The target was a DUF1642 domain-containing protein from Terrisporobacter.

Target sequence: MNKSDLKDGMVVTIRGGQQCILIERNLFKNNFTLNSTLFDYNEDLTHKKNKNNDIVKVFGIGKLKELWEREEVDWSKVPVGTKVKVSDDEIEWFNAYFIKKSSPITAFYVISAEGKLSDWSYCKLAEKPKEEVTFYDIDKEMHQYCYDHSEMCNRKCDTCGIKYILANYNLTRKDNK

Starting minibinder sequence: QSNRFFFDETNFEFWIQALKKMAAFASEKMESTEDGGESKRAARLFKRLQKIVSIYEKARKKQ

Co-folded model of the target and the binder:
Amino acid sequence: MNKSDLKDGMVVTIRGGQQCILIERNLFKNNFTLNSTLFDYNEDLTHKKNKNNDIVKVFGIGKLKELWEREEVDWSKVPVGTKVKVSDDEIEWFNAYFIKKSSPITAFYVISAEGKLSDWSYCKLAEKPKEEVTFYDIDKEMHQYCYDHSEMCNRKCDTCGIKYILANYNLTRKDNK
Amino acid sequence: QSNRFFFDETNFEFWIQALKKMAAFASEKMESTEDGGESKRAARLFKRLQKIVSIYEKARKKQ
Repeated sequence: MNKSDLKDGMVVTIRGGQQCILIERNLFKNNFTLNSTLFDYNEDLTHKKNKNNDIVKVFGIGKLKELWEREEVDWSKVPVGTKVKVSDDEIEWFNAYFIKKSSPITAFYVISAEGKLSDWSYCKLAEKPKEEVTFYDIDKEMHQYCYDHSEMCNRKCDTCGIKYILANYNLTRKDNK
Repeated sequence: QSNRFFFDETNFEFWIQALKKMAAFASEKMESTEDGGESKRAARLFKRLQKIVSIYEKARKKQ
């Protein structure tokens, strides 16, 4: 979703939580006051001066469900130790391991590649390749699943949810010499 | 309430009332301005706002 995709009559939600309606390049609050103008937005719907005005949801005209929502990481749900990339300028990025996001002043606390605690202005999840595993690794996970669900087991593994564990992995056969 | 049914935070009735006030402003500007180009732009905005109001009013009835 880009700024050029917006049409008059669309409602948006900004990061600060307020909703506005777009009329002739202006975003108006529901009390009829001007909130902001599209001139102050980048093409990616981020605000040039105030992150709290970043557009995070867009609704079609007269629609209850959003047409678009900004993908954002809920850092309160990211496990400690998750591989991330951090930056102070959004230009140069460094590998690190996530600890926490502070509030209200945003700082991302991480462990660097050198093992030192540091804090950064920006953070994003590192991409992970699909994990390569052996049968032994899968079997261990399947065994734990069966243990955890033993009270609900009906002994029909072909209809059990355990078969979907493989959907998360690329299985590699280990050759014996 | 209304938040449970239509939004995450969109309220059609508030938007209908906001749009009707904007349409009234556009109508007043259309009548009061001496610049024919500005009057035509205000008339087009008025018609557009009325159409948007109609879409929201129709959507409100379907809830």

Every structure and binding outcome described here was computed, and none was measured.

## Design 1

Once Glu9→Asp, Leu45→Ile and Arg48→Ser were made, the binder was predicted to hold the target more loosely, so the starting sequence remained the parent. Arg48, on binder helix 2, had formed salt bridges with target Asp8 and Glu24. Serine hydrogen-bonded to Asp8 but could complement neither charge, which probably contributed to the loss. Binder Ile45 added target Ile23 to its contact with Glu24, position 9 made no steady contact in either form, and the pose shifted.

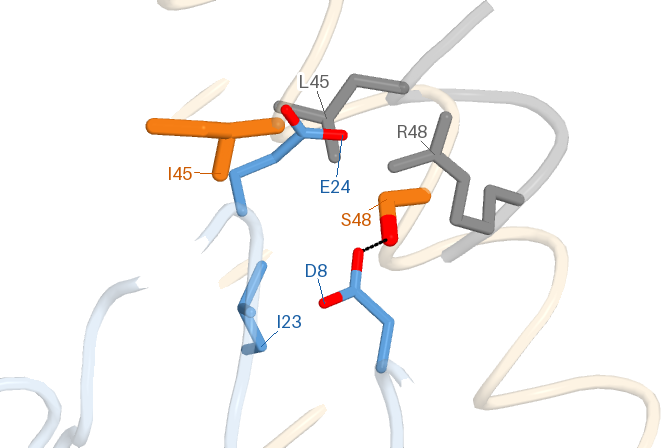
Arg48→Ser and Leu45→Ile beside target Asp8, Ile23 and Glu24, with old side chains in gray, new ones in orange and target residues in blue. Throughout, dashed lines are the polar contacts of just the one model drawn; the text counts only contacts that most of the models share.

## Design 2

Introducing Asn11→Met, Leu45→Ile and Val53→Leu raised predicted binding, and this design became the parent. Asn11, on helix 1, had only grazed target Gln19, whereas methionine lay against Val11, Gln19, Phe59 and Leu64. Covering this largely nonpolar patch with a flexible hydrophobic chain plausibly helped, although the substitution was not isolated. Binder Trp15 also gained a hydrogen bond to target Gln19. On helix 2, Ile45 made only marginal contact and Leu53 none that persisted.

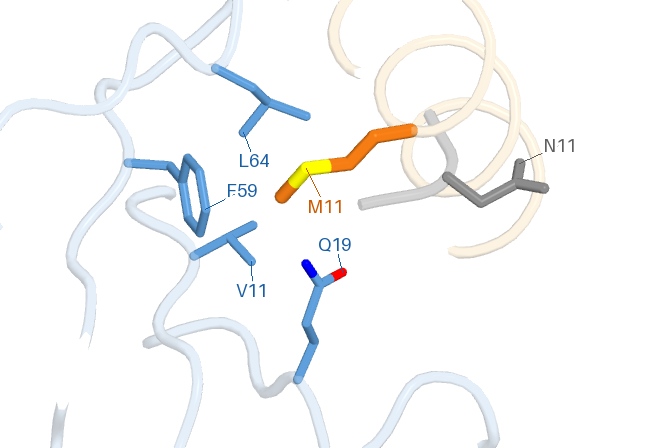
Asn11→Met with target Val11, Gln19, Phe59 and Leu64.

## Design 3

Modelling estimated that Trp15→His and Ile55→Tyr greatly diminished binding, and the parent was kept. Binder Trp15 had spanned target Val11, Gln19, Cys20, Ile21, Asn30 and Leu64, while Ile55 on helix 2 had rested on target Ile61. The smaller, more polar histidine probably could not cover the same surface as the indole. However, the variant could not be placed reliably, and the bulkier tyrosine may also have mattered.

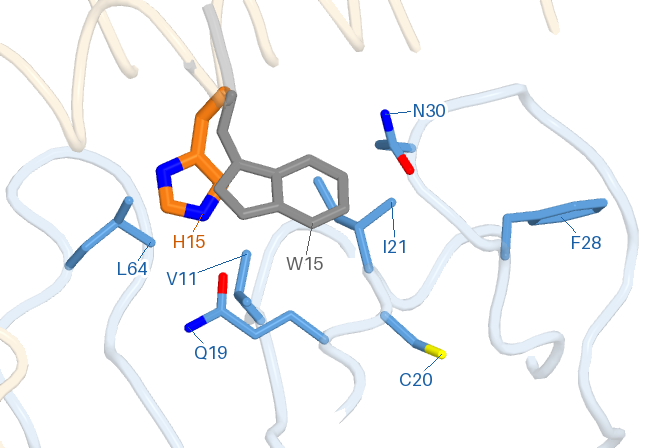
Trp15→His laid onto the parent's pose, among target residues including Val11, Gln19, Ile21 and Leu64.

## Design 4

After Ala18→Val, Leu49→Trp and Ala59→Val, the binder showed a large loss in predicted affinity, and the parent stood. Binder Ala18 had sat against target Asn30, binder Leu49 against target Ile23 and Phe32, and binder Ala59 against target Gly62. Each substitution enlarged a side chain already in contact, which suggested crowding, but no dependable pose emerged to show where.

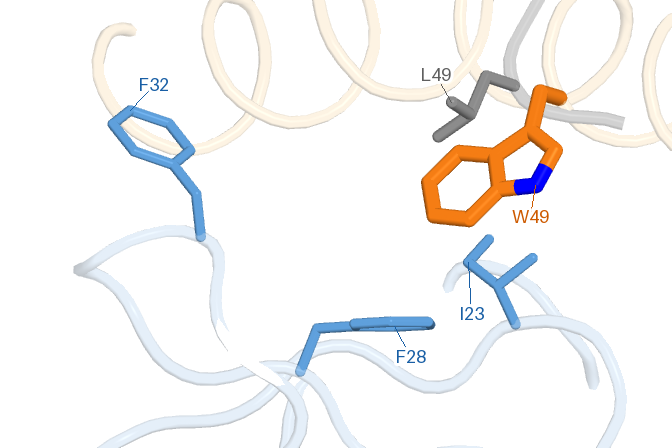
Leu49→Trp with target Ile23, Phe28 and Phe32.

## Design 5

Met22→Glu and Ala59→Val gave what was expected to be a far looser binder, and neither was retained. Met22, on helix 1, had contacted target Ile21, Asn30 and Phe32, a mostly nonpolar setting in which burying a carboxylate would probably be costly. The variant's position on the target was uncertain, and Ala59→Val, shared with design 4, remained another possible cause.

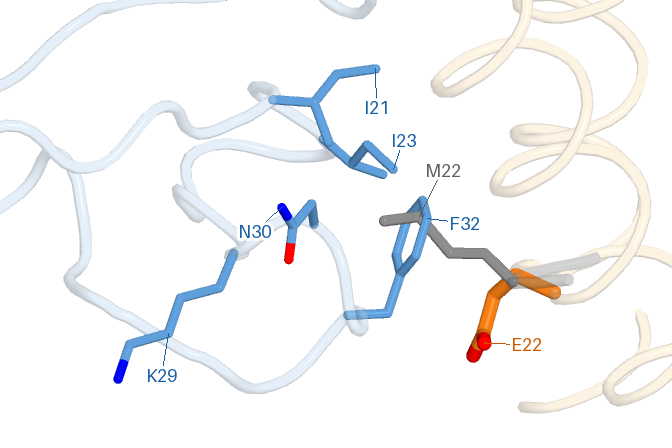
Met22→Glu with target Ile21, Ile23, Lys29, Asn30 and Phe32.

## Design 6

With Arg44→Lys and Arg48→Asn introduced, computed affinity fell, leaving the parent in place. These helix 2 arginines had formed salt bridges with target Glu24 and Asp8, respectively. Lysine made no lasting contact, and asparagine offered only neutral hydrogen bonds to the two acids. As in design 1, hydrogen bonding seemed a poor replacement for charge pairing, although binder Met11 and Trp15 also lost contacts.

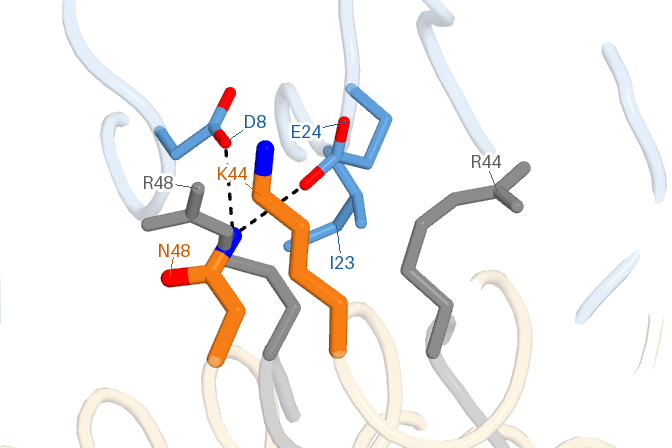
Arg48→Asn and Arg44→Lys with target Asp8, Ile23 and Glu24.

## Design 7

Once Arg44→Lys and Leu49→Ile were made, the binder was predicted to bind about as before, and the parent was unchanged. This time Lys44 preserved the salt bridge with target Glu24, and isoleucine met target Ile23 and Phe32 as leucine had. Retaining charge and hydrophobicity apparently sufficed, which pointed to Arg48→Asn as the likelier liability in design 6.

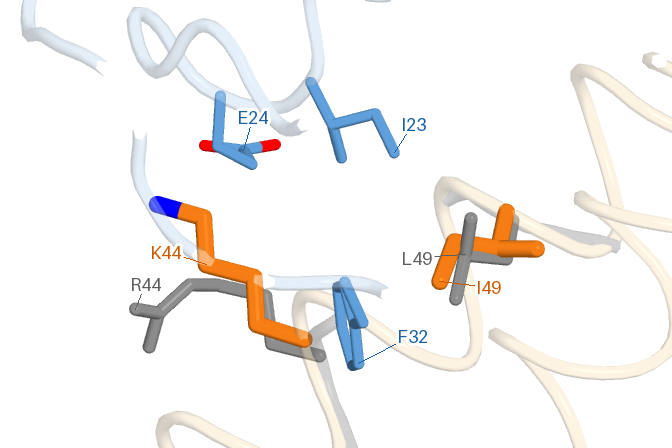
Leu49→Ile and Arg44→Lys with target Ile23, Glu24 and Phe32.

## Design 8

Introducing Phe25→Lys and Lys29→Arg on helix 1 raised modelled binding, and both were carried forward. Binder Phe25 had leaned on target Phe32; lysine kept that contact and added a hydrogen bond to the backbone of target Asn31. Arg29 also reached Phe32, whereas the lysine it replaced had no steady partner. Long basic side chains may have suited this target loop by offering both a surface for its aromatic ring and a donor for its backbone. Binder Ala26 and Ile45 gained contact with the same ring.

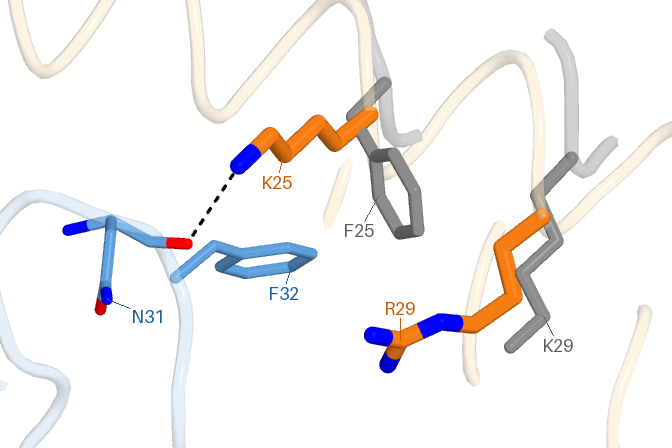
Phe25→Lys and Lys29→Arg with target Asn31 and Phe32.

## Design 9

Phe12→Tyr, Met22→Ala and Ile45→Asp were estimated to diminish binding sharply and were discarded. Binder Met22 had nestled against target Ile21, Phe28 and Phe32, but alanine scarcely reached the surface. Asp45 exchanged a nonpolar contact with target Phe32 for a negative charge near target Glu24. The pose moved, and lost packing together with repulsion probably outweighed the new hydrogen bond from binder Tyr12 to the backbone of target Gly62.

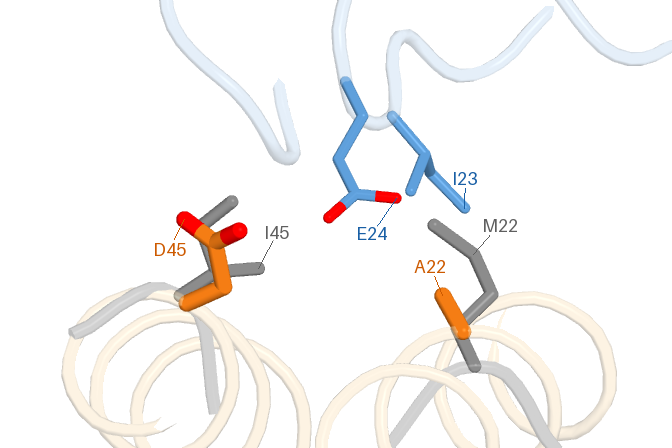
Met22→Ala and Ile45→Asp near target Ile23 and Glu24, with the parent laid onto the new pose.

## Design 10

After Met30→Ile and Lys51→Glu, the binder showed a gain in predicted affinity and became the parent. Neither position 30 on helix 1 nor position 51 on helix 2 touched the target steadily, before or after. Elsewhere, binder Met22, Ile45 and Ile52 picked up target Asn30, Glu24 and Ile23, respectively, while binder Arg48 lost a salt bridge with target Glu24. These indirect changes did not clearly explain the gain.

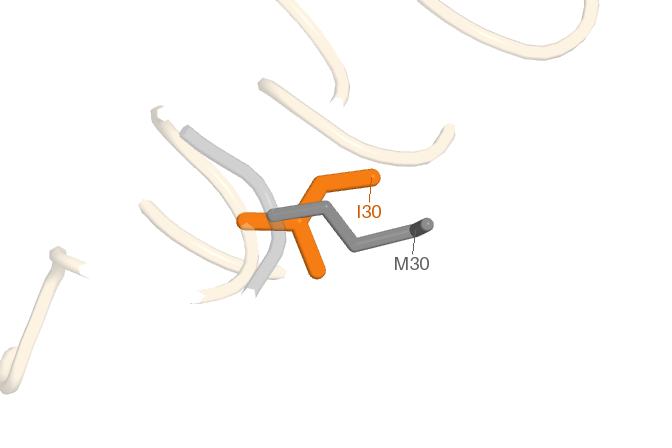
Met30→Ile, with no target residue near enough to be drawn.

## Design 11

Met22→Phe and Ser39→Leu were expected to make a much looser binder, so the parent was retained. Phenylalanine still contacted target Ile21, Asn30 and Phe32, but traded Phe28 for Ile23 and Asn31. Along helix 1, binder Ala18 lost target Asn30, and binder Ala26 and Arg29 lost target Phe32. The rigid ring may have kept its neighbours from settling against the loop. Position 39 had no persistent contact in either form.

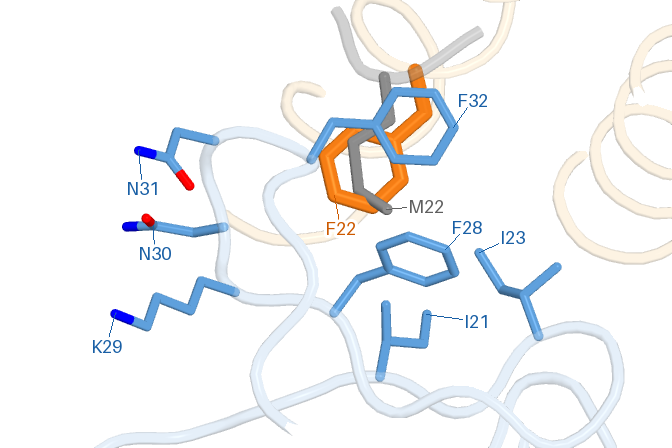
Met22→Phe with target Ile21, Ile23 and Phe28 through Phe32.

## Design 12

With Asp8→Ser and Lys62→Glu introduced into the binder, computed affinity held roughly steady, and neither was carried forward. Neither original residue had engaged the target consistently. Ser8, on helix 1, merely brushed target Lys63, and Glu62, in the binder's terminal loop, found no steady partner, consistent with both positions being peripheral.

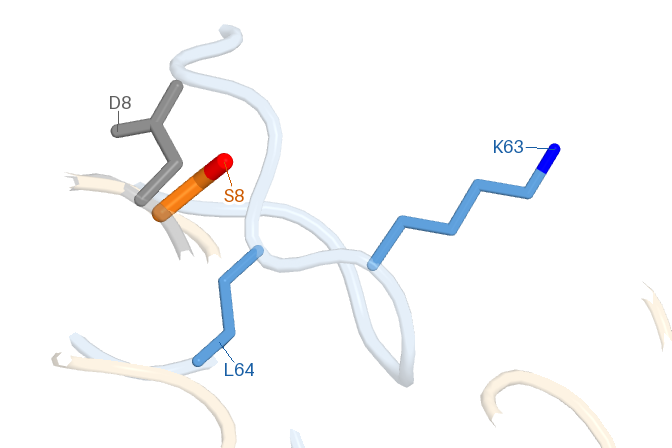
Binder Asp8→Ser with target Lys63 and Leu64.

## Design 13

Once Leu19→Ile, Met22→Ser and Ile52→Gln were made, the binder was predicted to bind far more loosely, and the parent stood. Binder Leu19 and Met22 had both covered target Ile21, and binder Ile52 had lain across target Asp8, Gly9 and Ile23. Serine and glutamine probably removed hydrophobic packing from both helices, while isoleucine altered the shape at position 19. No trustworthy pose was obtained, and the effects could not be separated.

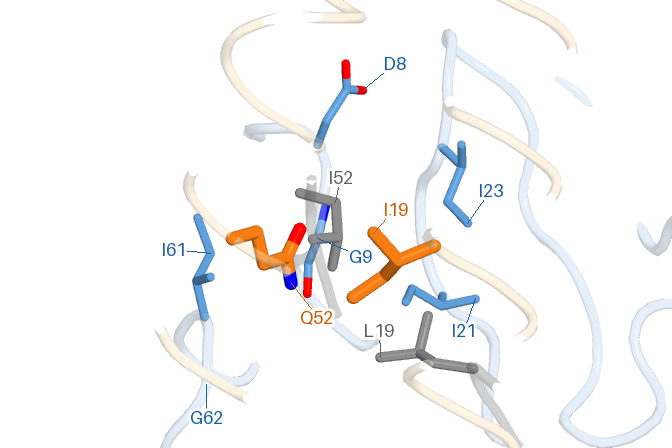
Ile52→Gln and Leu19→Ile with target Asp8, Gly9, Ile21, Ile23, Ile61 and Gly62.

## Design 14

Introducing Met22→Phe, Ser32→Glu and Lys62→Glu greatly lowered predicted binding, and the design was set aside. Phenylalanine lost methionine's contacts with target Ile21 and Phe28, and binder Ala18 and Arg29 again parted from the target loop. Binder positions 32 and 62 made no steady contact, and Lys62→Glu had been tolerated in design 12. Together with design 11, this made Phe22 the probable cause and suggested that hydrophobicity alone was insufficient there.

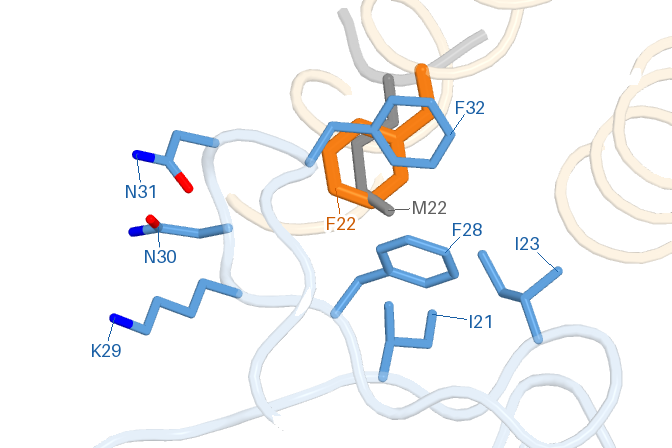
Met22→Phe among target residues including Ile21, Ile23, Phe28, Asn30 and Phe32.

## Design 15

Modelling estimated that Tyr56→Ile and Ala59→Glu severely diminished binding, and neither was kept. Tyr56, on helix 2, had hydrogen-bonded to the backbone of target Gly9 and rested against Ile61, Gly62 and Leu64. Isoleucine, lacking both the reach and the hydroxyl, only skimmed Gly62. Binder Glu59 contacted target Lys63 as well as Gly62, but apparently did not compensate and may have carried its own cost.

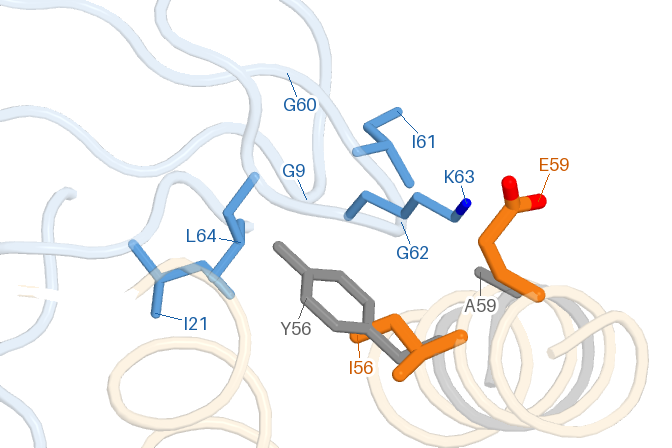
Tyr56→Ile and Ala59→Glu with target Gly9, Ile21 and Gly60 through Leu64.

## Design 16

After Met11→Thr and Tyr56→Val, the binder showed a large loss in computed affinity, and the parent remained. Threonine gave up methionine's hydrophobic patch except for a faint contact with target Leu64. Valine, like isoleucine before it, lost the bond to target Gly9 and hardly reached Gly62. The binder shifted, its Phe12 and Phe14 losing contacts too, probably because two neighbouring anchors had been shortened at once.

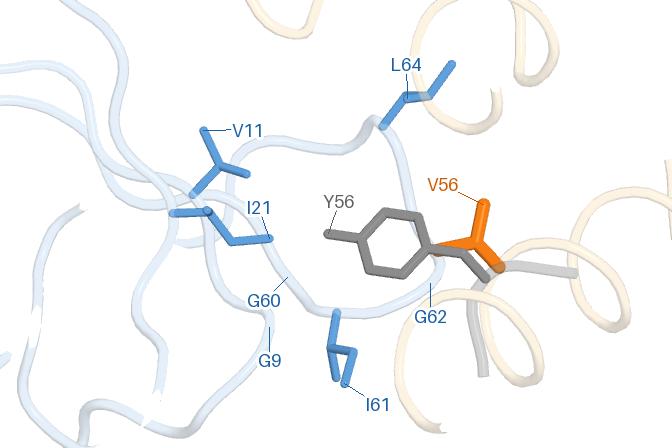
Tyr56→Val among target residues including Gly9, Ile61, Gly62 and Leu64.

## Design 17

Met11→Ser, Trp15→Tyr and Arg48→Asn were expected to yield a far looser binder than the parent and were not adopted. Serine made no steady contact. Tyrosine kept the hydrogen bond to target Gln19 and still met Val11 and Leu64, but no longer covered Cys20, Ile21 or Asn30. Asparagine reduced the salt bridge with target Asp8 to a hydrogen bond. The pose changed, and any of these losses could have contributed.

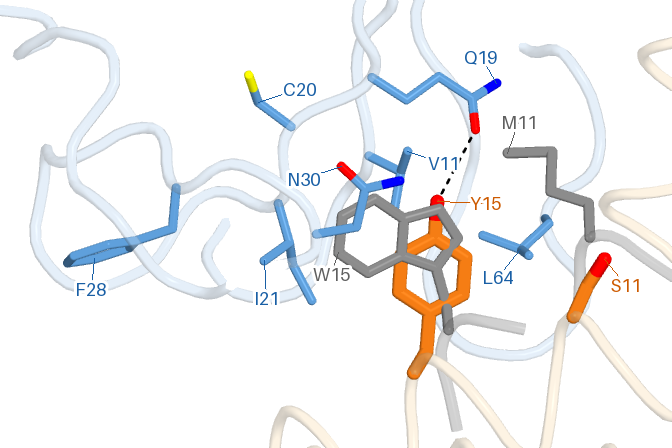
Trp15→Tyr and Met11→Ser among target residues including Val11, Gln19, Ile21, Asn30 and Leu64.

## The resulting interface

Design 10 was the best overall and was predicted to bind far better than the starting sequence, through a confidently modelled interface. It combined Asn11→Met, Leu45→Ile and Val53→Leu from design 2, Phe25→Lys and Lys29→Arg from design 8, and its own Met30→Ile and Lys51→Glu.

Final sequence: QSNRFFFDETMFEFWIQALKKMAAKASERIESTEDGGESKRAARIFKRLQEILSIYEKARKKQ

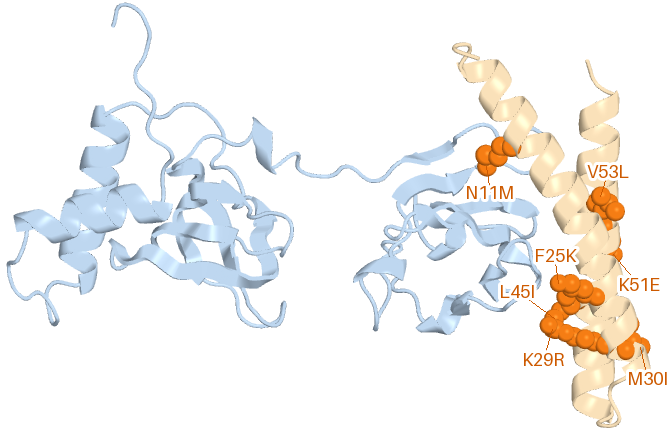
The final complex, with the target in pale blue, the binder in pale orange and side chains that differ from the start as orange spheres.

The predictions favored a closely fitted hydrophobic core with polar contacts around it, although individual roles were inferred from substitutions made in groups. On binder helix 1, they favored a long nonpolar methionine at position 11 over target Val11, Phe59 and Leu64, a broad tryptophan at 15 across target Gln19 to Ile21, and a flexible methionine at 22 among target Ile21, Phe28 and Phe32. Binder Lys25 and Arg29 together suited the target loop at Asn31 and Phe32.

On helix 2, they favored arginine at 48 and a basic residue at 44 opposite target Asp8 and Glu24, medium aliphatic side chains at 45, 49 and 52, and tyrosine at 56 to reach the backbone of target Gly9. They argued against shortening binder residues 11, 15 or 56, removing the charge at 48, placing an acid at 45, or making 22 small, charged or aromatic. Less certainly, they also disfavored added bulk at binder positions 18, 49, 55 and 59.